Engineering an antibody Fv against a THUMP domain

The target was the THUMP domain of the probable tRNA sulfurtransferase from Halothermothrix orenii.

Target sequence: NQFIEKLKMVPGIVSLSPTAVCPLDFDSLKETSVKVLKDAINDYPATFKVETRRANKQFPYKSPEVSREIGAHLLRSINTPDHNILTVDVHNPRYTLKIEIRKKNIYVFTRS

Starting Fv, numbered sequentially along each chain: VH: EVTLKESGPALVKPTQTLTLTCTFSGFSLTTPKDIIGWIRQPPGKALEWLANIAGDDRKHYNPSLKNRLTISKDTSKNQVVLTMTNMDPVDTATYYCAREDIDAFDVWGQGTMVTVSS VL: DIQMTQSPSSLSASVGDRVTITCLASEDKDITAAWYQQKPGKAPKLLIYATDTLQSGVPSRFSGSGSGTDYTLTISSLQPEDFATYYCQQSDYYPYTFGGGTKVEIK

Structure prediction before any mutation:
């Protein structure tokens, strides 16, 4: 927290979330991604994209597959007809959910 | 020992549908890590990826073939089937099935030559 | 789509020569390269995966390297059985794409 607060005081620095860690499985990634993005969004309507880096090439899903599936899951889990309006914007998103798939764990965080 | 073998017609007429079967042994196609793909090679030309299917039934297709492809599996028979519609003489090629492991095709079938002509 | 541009398209070399084949990816997307050897009338054979890892049973004279957009297959001392066509490939992003091939011929 103190490190994050010092970064916010530097001109040009965007907001960073703390990094969440989850096991190497897709269901855990889905749950963690919902929590991380939901905690990061301050106000709706909001735009987002998912960026995945597969540093662990033994993970069976390719980066675009992960980004697509997690993006769809976030839309299904966060959107409501009335008030949580969330849409994908691949060019100028307000929030970027970042996923890094490593040897032992998956790391999930936002950049806004 | 892991093996794959392609079977299907050697000759098809233009507009017909090609059905190719990949029969494999020595591994299972049952988990997300288990992947079989199809690749073709026109005579004297480069390799072209067509489609793949994973053990959890995920499927991907080369979009350049404009939805002409369908891939499926029958795990009880250790088979993967590729169907390609509206064949044209430019589709003449050797067709391979291959196992994918760690972002590479580590075991290939011998290939089957398919000629498309009147 | 990520295109893999392979060069040269052919080369002539002598036994014992060091041979280098290059593959350029059209985008820098942190891909890895695979390399295949193909002899006439035969299926391709995997040589290198994950850019620099030798497939089991492949002689150590073959090596791979690269990052970003530039990927290289090197044969440190060409042997008679190495005269073949070589292909690079990426499979990090759909559709999977192969290079155009490099035919290595005897001088």
């Amino acid at each position: 927290n103190q490190f994050i607060e010092k970064l916010k005081m530097v001109p040009g620095i965007v907001s960073l979330s703390p990094t969440a860690v989850c096991p190497l499985d897709f269901d855990s990634l889905k749950e963690t991604s919902v929590k991380v993005l939901k905690d990061a969004i301050n106000d709706y309507p909001a735009t987002f994209k998912v960026e995945t880096r597969r540093a662990n090439k033994q993970f069976p899903y390719k980066s675009p597959e992960v980004s697509r599936e997690i993006g769809a899951h976030l839309l299904r889990s966060i959107n409501t007809p009335d008030h949580n309006i969330l849409t994908v914007d691949v060019h100028n998103p307000r929030y970027t959910l970042k996923i890094e798939i490593r040897k032992k764990n998956i790391y999930v965080f936002t950049r806004s | 020992e892991v093996t794959l073998k392609e079977s299907g017609p050697a000759l098809v007429k233009p507009t017909q549908t090609l059905t190719l079967t990949c029969t494999f042994s020595g591994f299972s196609l049952t988990t997300p890590k288990d992947i079989i793909g199809w690749i073709r090679q026109p005579p004297g030309k480069a390799l072209e990826w067509l489609a793949n299917i994973a053990g959890d039934d995920r499927k991907h297709y080369n979009p350049s073939l404009k939805n002409r492809l369908t891939i499926s599996k029958d795990t009880s028979k250790n088979q993967v089937v590729l169907t390609m519609t509206n064949m044209d003489p430019v589709d003449t090629a050797t067709y391979y099935c291959a196992r994918e492991d760690i972002d590479a095709f580590d075991v290939w079938g011998q290939g089957t030559m398919v000629t498309v002509s009147s | 789509d990520i295109q893999m541009t392979q060069s040269p398209s052919s080369l002539s070399a002598s036994v014992g020569d060091r041979v280098t084949i290059t593959c350029l990816a059209s985008e820098d997307k942190d891909i890895t390269a695979a390399w295949y050897q193909q002899k006439p009338g035969k299926a391709p054979k995997l040589l290198i995966y994950a850019t620099d890892t030798l497939q089991s049973g492949v002689p150590s004279r073959f090596s791979g390297s690269g990052s970003g957009t530039d990927y290289t297959l090197t044969i440190s001392s060409l042997q008679p059985e190495d005269f073949a066509t070589y292909y690079c490939q990426q499979s990090d992003y759909y559709p999977y794409t192969f290079g155009g091939g490099t035919k290595v011929e005897i001088k």

All structures and outcomes below were predicted by computer, and none was measured in an experiment.

The first mutant combined heavy-chain H60N/light-chain D92Q. His60 had lain against target Glu65 and hydrogen-bonded to it, while Asp92 had formed salt bridges with target Arg54 and Lys57. The pair weakened predicted affinity, so the starting Fv remained the working design. The mutant could not be placed reliably on the target. Removing a negative charge beside basic residues was a plausible cause, although the swaps were not tested separately.

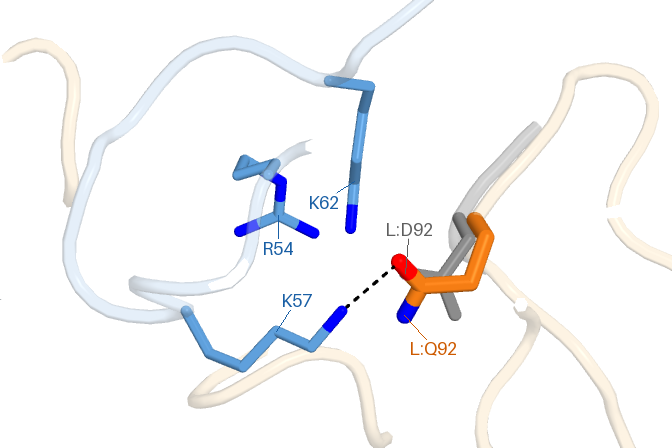
Light-chain D92Q, with the old side chain in gray, the new one in orange, and target Arg54, Lys57 and Lys62 in blue. Dashes in these pictures mark polar contacts in a single prediction; the text goes by what most predictions agree on, which may be fewer bonds.

Heavy-chain T31S altered a CDR-H1 threonine that had no consistent contact with the target. Predicted recognition was essentially intact, and the swap was not kept. Serine also stayed clear of the target, suggesting that the missing methyl group mattered little, although heavy-chain Lys33 no longer rested on target Pro60.

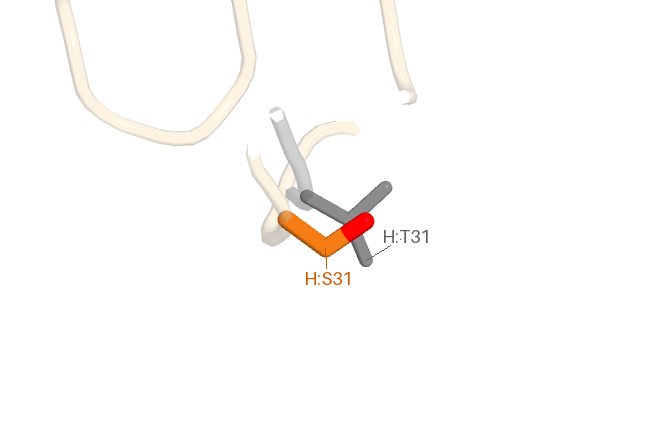
Heavy-chain T31S, with no target residue near enough to be drawn.

Light-chain Y96E replaced a CDR-L3 tyrosine that had leaned on target Lys62. It made modelled binding weaker and was dropped. Glutamate could in principle pair with lysine, but no dependable structure emerged. In these surroundings, the charge may not have compensated for the lost ring.

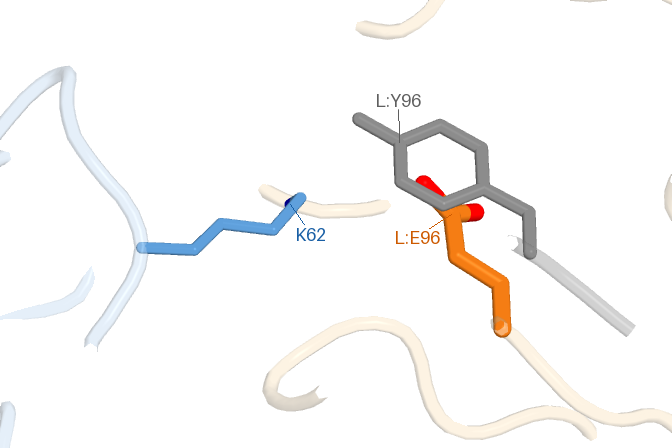
Light-chain Y96E beside target Lys62.

Heavy-chain P32N/light-chain Y96F changed the CDR-H1 proline lying against target Pro60 and Tyr61, and took the hydroxyl off the tyrosine next to target Lys62. Predicted affinity fell, and the working design stood. The geometry of the complex was uncertain, and either swap could have been responsible.

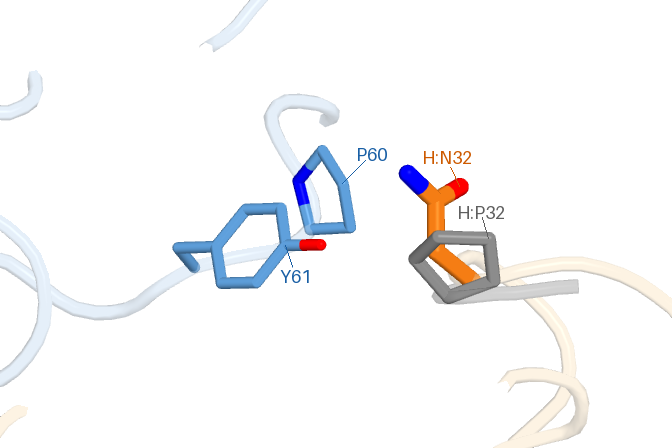
Heavy-chain P32N with target Pro60 and Tyr61.

Heavy-chain H60Y/light-chain D30E enlarged the histidine bonded to target Glu65 and lengthened a CDR-L1 aspartate, which had made a salt bridge to target Arg53 and a backbone hydrogen bond to target Lys57. Computed recognition was poorer, and neither swap was retained. The new contacts could not be established, though either larger side chain might have upset the spacing of a polar interaction.

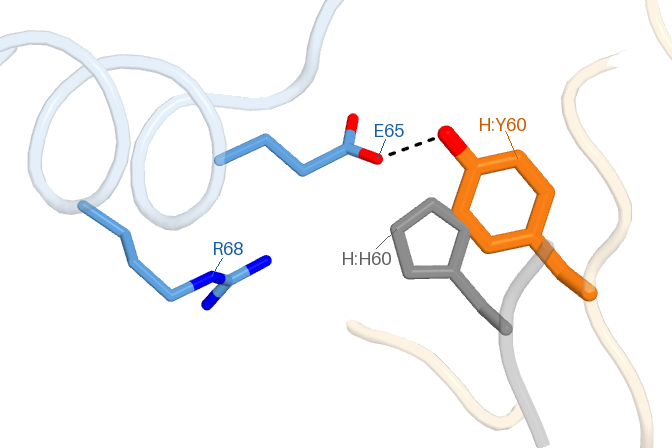
Heavy-chain H60Y with target Glu65 and Arg68.

Heavy-chain R58K exchanged a CDR-H2 arginine that had rested on target Tyr61 and formed a salt bridge with target Glu65. Binding was predicted to be weaker, so arginine stayed. No trustworthy arrangement was found. Since lysine preserved the charge, the reach or flat guanidinium group of arginine probably mattered.

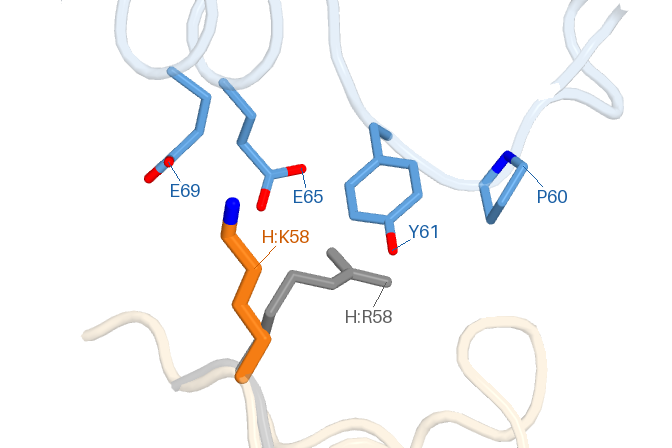
Heavy-chain R58K, overlaid on the earlier design's pose, with target Pro60, Tyr61, Glu65 and Glu69.

Heavy-chain P32T changed only the proline that touched target Pro60 and Tyr61. It lowered expected affinity and was discarded. Its contacts were unresolved, but both mutants lacking this proline had now fared worse, suggesting that the rigid ring shaped the loop or fitted the nonpolar patch opposite.

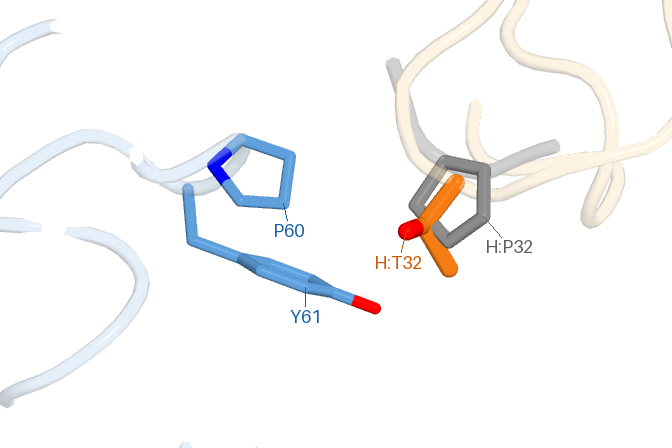
Heavy-chain P32T with target Pro60 and Tyr61.

Heavy-chain R58Y/D103Y replaced the arginine contacting target Tyr61 and Glu65, and the CDR-H3 aspartate paired with target Arg54 and Lys62. Modelled recognition was poorer, and the mutant was set aside. It had no well-defined position on the target. Neutral tyrosines could not reproduce the salt bridges, a likely cost that could not be divided between the sites.

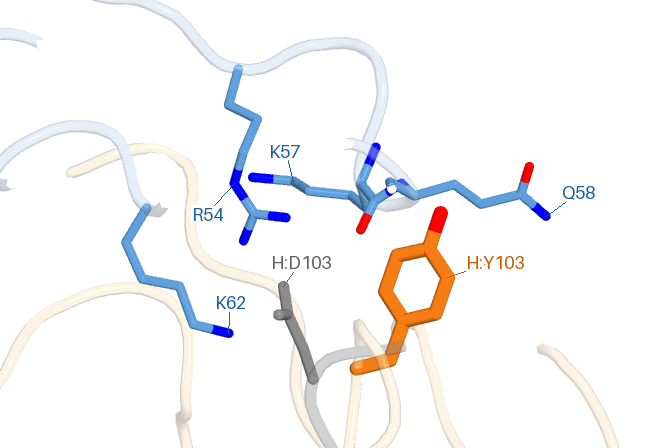
Heavy-chain D103Y, overlaid on the earlier design's pose, with target Arg54, Lys57, Gln58 and Lys62.

Heavy-chain H60N/light-chain S91A altered the histidine against target Glu65 and a CDR-L3 serine with a backbone hydrogen bond to target Lys62. The pair made predicted binding stronger, and this mutant became the working design. Asn60 kept the hydrogen bond to Glu65 without the packing, and Ala91 kept the backbone bond, so the contacts did not explain the gain. Because H60N had also appeared in the first mutant, D92Q now seemed the likelier cause of that earlier loss.

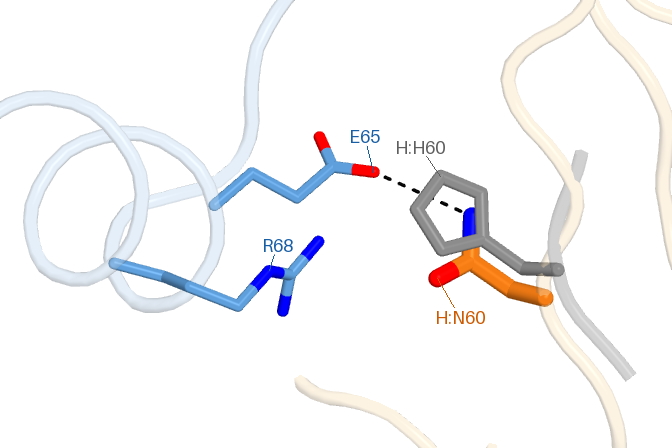
Heavy-chain H60N with target Glu65 and Arg68.

Heavy-chain K33F put an aromatic ring in place of the CDR-H1 lysine lying along target Pro60. Predicted affinity dropped sharply, and lysine was retained. No credible complex was available to show why, but this position may have needed a flexible or positively charged side chain.

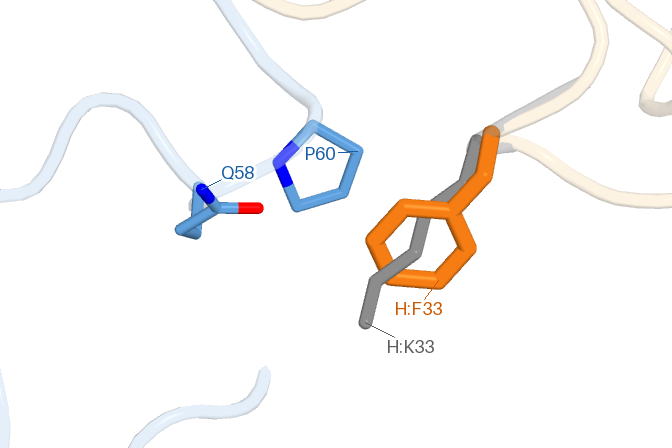
Heavy-chain K33F with target Gln58 and Pro60.

Heavy-chain D56N/light-chain A91S neutralized a CDR-H2 aspartate hydrogen-bonded to target Tyr61 and restored serine at the backbone contact with target Lys62. Recognition was computed to be poorer, leaving the working design unchanged. The binding arrangement was unclear. Asparagine may have been a weaker hydrogen-bond acceptor, alanine may have suited its loop better, or both.

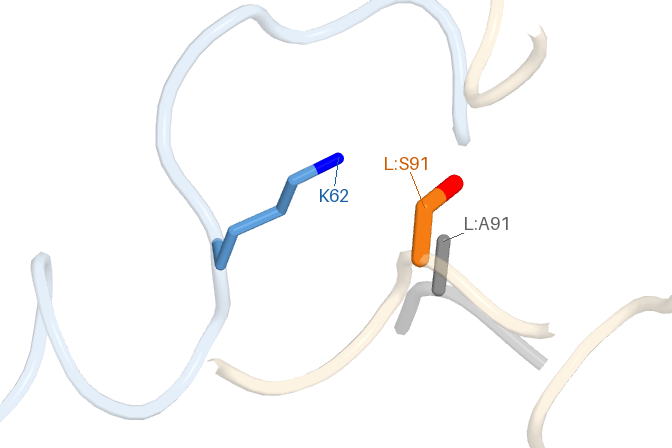
Light-chain A91S beside target Lys62.

Light-chain Y94F removed the hydroxyl from a CDR-L3 tyrosine that had pressed against target Lys62 and Glu65 and hydrogen-bonded to the latter. It made modelled binding much stronger and was carried forward. Phe94 gave up the hydrogen bond but touched target Pro64 as well as Lys62 and Glu65, and heavy-chain Asn60 gained a hydrogen bond to target Arg68. Without its hydroxyl, the ring probably settled more snugly against the start of the target helix.

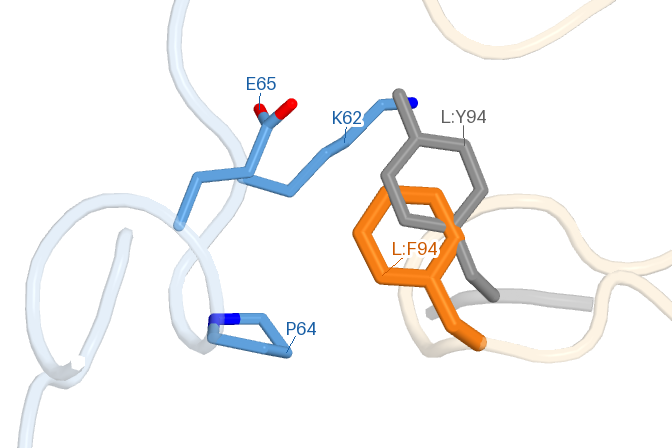
Light-chain Y94F with target Lys62, Pro64 and Glu65.

Heavy-chain N60Y enlarged the CDR-H2 asparagine now bonded to target Glu65 and Arg68. It weakened expected affinity, so asparagine stayed. Tyrosine preserved those bonds and added packing against Glu65, but light-chain Phe94 lost touch with target Pro64, and heavy-chain Arg58 lost a hydrogen bond to the backbone of target Pro60. The extra bulk seemed to disturb the surrounding fit.

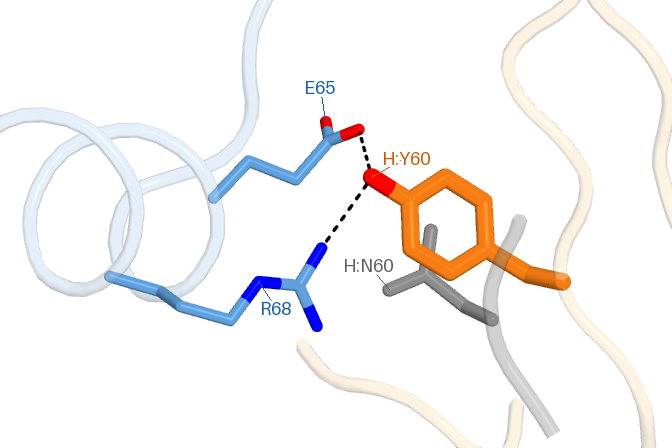
Heavy-chain N60Y with target Glu65 and Arg68.

Heavy-chain I35Y/light-chain Y96E changed a CDR-H1 isoleucine with no lasting target contact and the tyrosine against target Lys62. Predicted recognition was better, and both swaps entered the working design. Tyr35 reached target Lys62 and Glu65, hydrogen-bonding to the latter, while Glu96 formed a salt bridge with Lys62. The bond from heavy-chain Arg58 to the target Pro60 backbone was lost, so it appeared dispensable. Y96E alone had been unfavorable, and the new tyrosine may have replaced the packing that it removed. However, I35Y was never tried alone, and the working design had changed in the meantime.

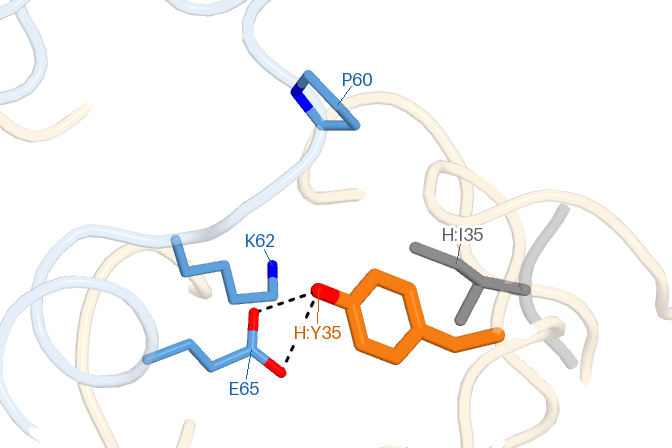
Heavy-chain I35Y with target Pro60, Lys62 and Glu65.

Heavy-chain K33R exchanged the lysine on target Pro60 for arginine. It made computed binding little different and was not adopted. Arginine kept the Pro60 contact and added a hydrogen bond to target Gln58 without evident benefit. Either long, basic side chain apparently served here.

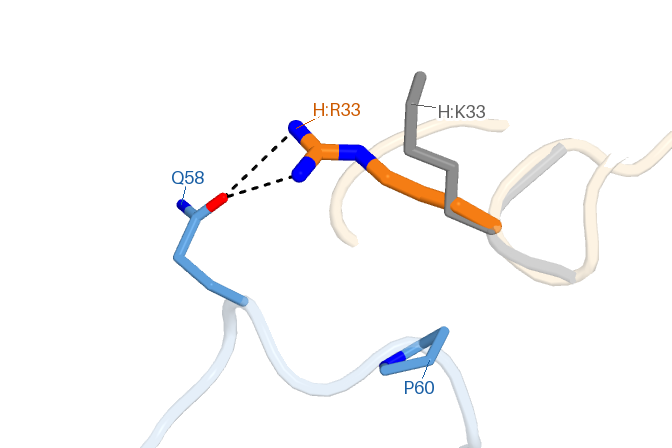
Heavy-chain K33R with target Gln58 and Pro60.

Heavy-chain Y35L/light-chain F94Y altered the tyrosine contacting target Lys62 and Glu65 and the phenylalanine touching those residues and target Pro64. Predicted affinity fell steeply, and the mutant was rejected. Leu35 made no stable target contact, Tyr94 missed Pro64, and heavy-chain Asn60 lost its bond to target Arg68. The contacts gained with Y94F had thus been undone, and losing the Tyr35 ring probably added to the cost.

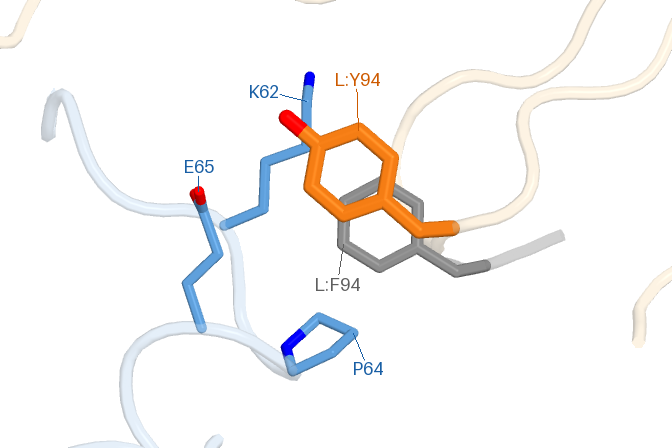
Light-chain F94Y with target Lys62, Pro64 and Glu65.

The best design overall carried heavy-chain I35Y/H60N and light-chain S91A/Y94F/Y96E. Its interface was modelled with confidence, and its predicted binding was far better than that of the starting Fv.

Final sequence: VH: EVTLKESGPALVKPTQTLTLTCTFSGFSLTTPKDYIGWIRQPPGKALEWLANIAGDDRKNYNPSLKNRLTISKDTSKNQVVLTMTNMDPVDTATYYCAREDIDAFDVWGQGTMVTVSS VL: DIQMTQSPSSLSASVGDRVTITCLASEDKDITAAWYQQKPGKAPKLLIYATDTLQSGVPSRFSGSGSGTDYTLTISSLQPEDFATYYCQQADYFPETFGGGTKVEIK

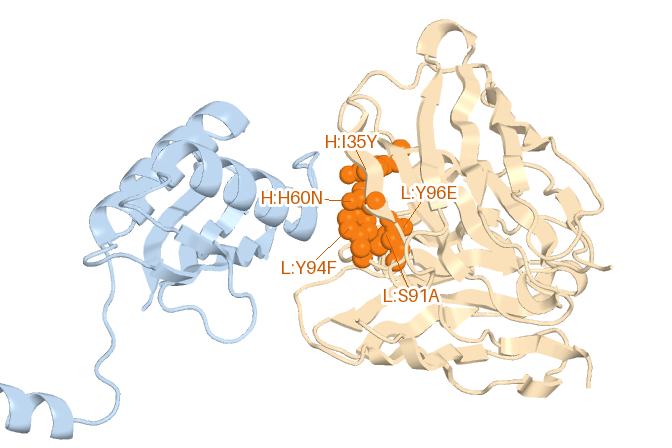
The final complex, with the target in pale blue, the binder in pale orange and the side chains that differ from the start as orange spheres.

The predictions favored a binder that surrounded target Lys62 and Glu65 with aromatic rings and complementary charges. The rings came from heavy-chain Tyr35 and light-chain Phe94, the latter best without a hydroxyl and reaching target Pro64. Heavy-chain Glu100 and Asp103 and light-chain Glu96 supplied acids for Lys62, although Glu96 was favored only in a design that also held Tyr35. Light-chain Asp30 and Asp92 met the basic patch of target Arg53, Arg54 and Lys57. Along the target helix, the preferred heavy-chain residues were Arg58, facing Glu65, and the compact, polar Asn60, bridging Glu65 and Arg68.

The predictions also favored keeping heavy-chain Pro32 and a long basic residue at heavy-chain position 33 against target Pro60. Heavy-chain Asp56 and light-chain Ala91 had support only from paired swaps. The changes to avoid were lysine at heavy-chain position 58, bulky rings at heavy-chain positions 33 and 60, and, less certainly, neutral replacements for the interface aspartates.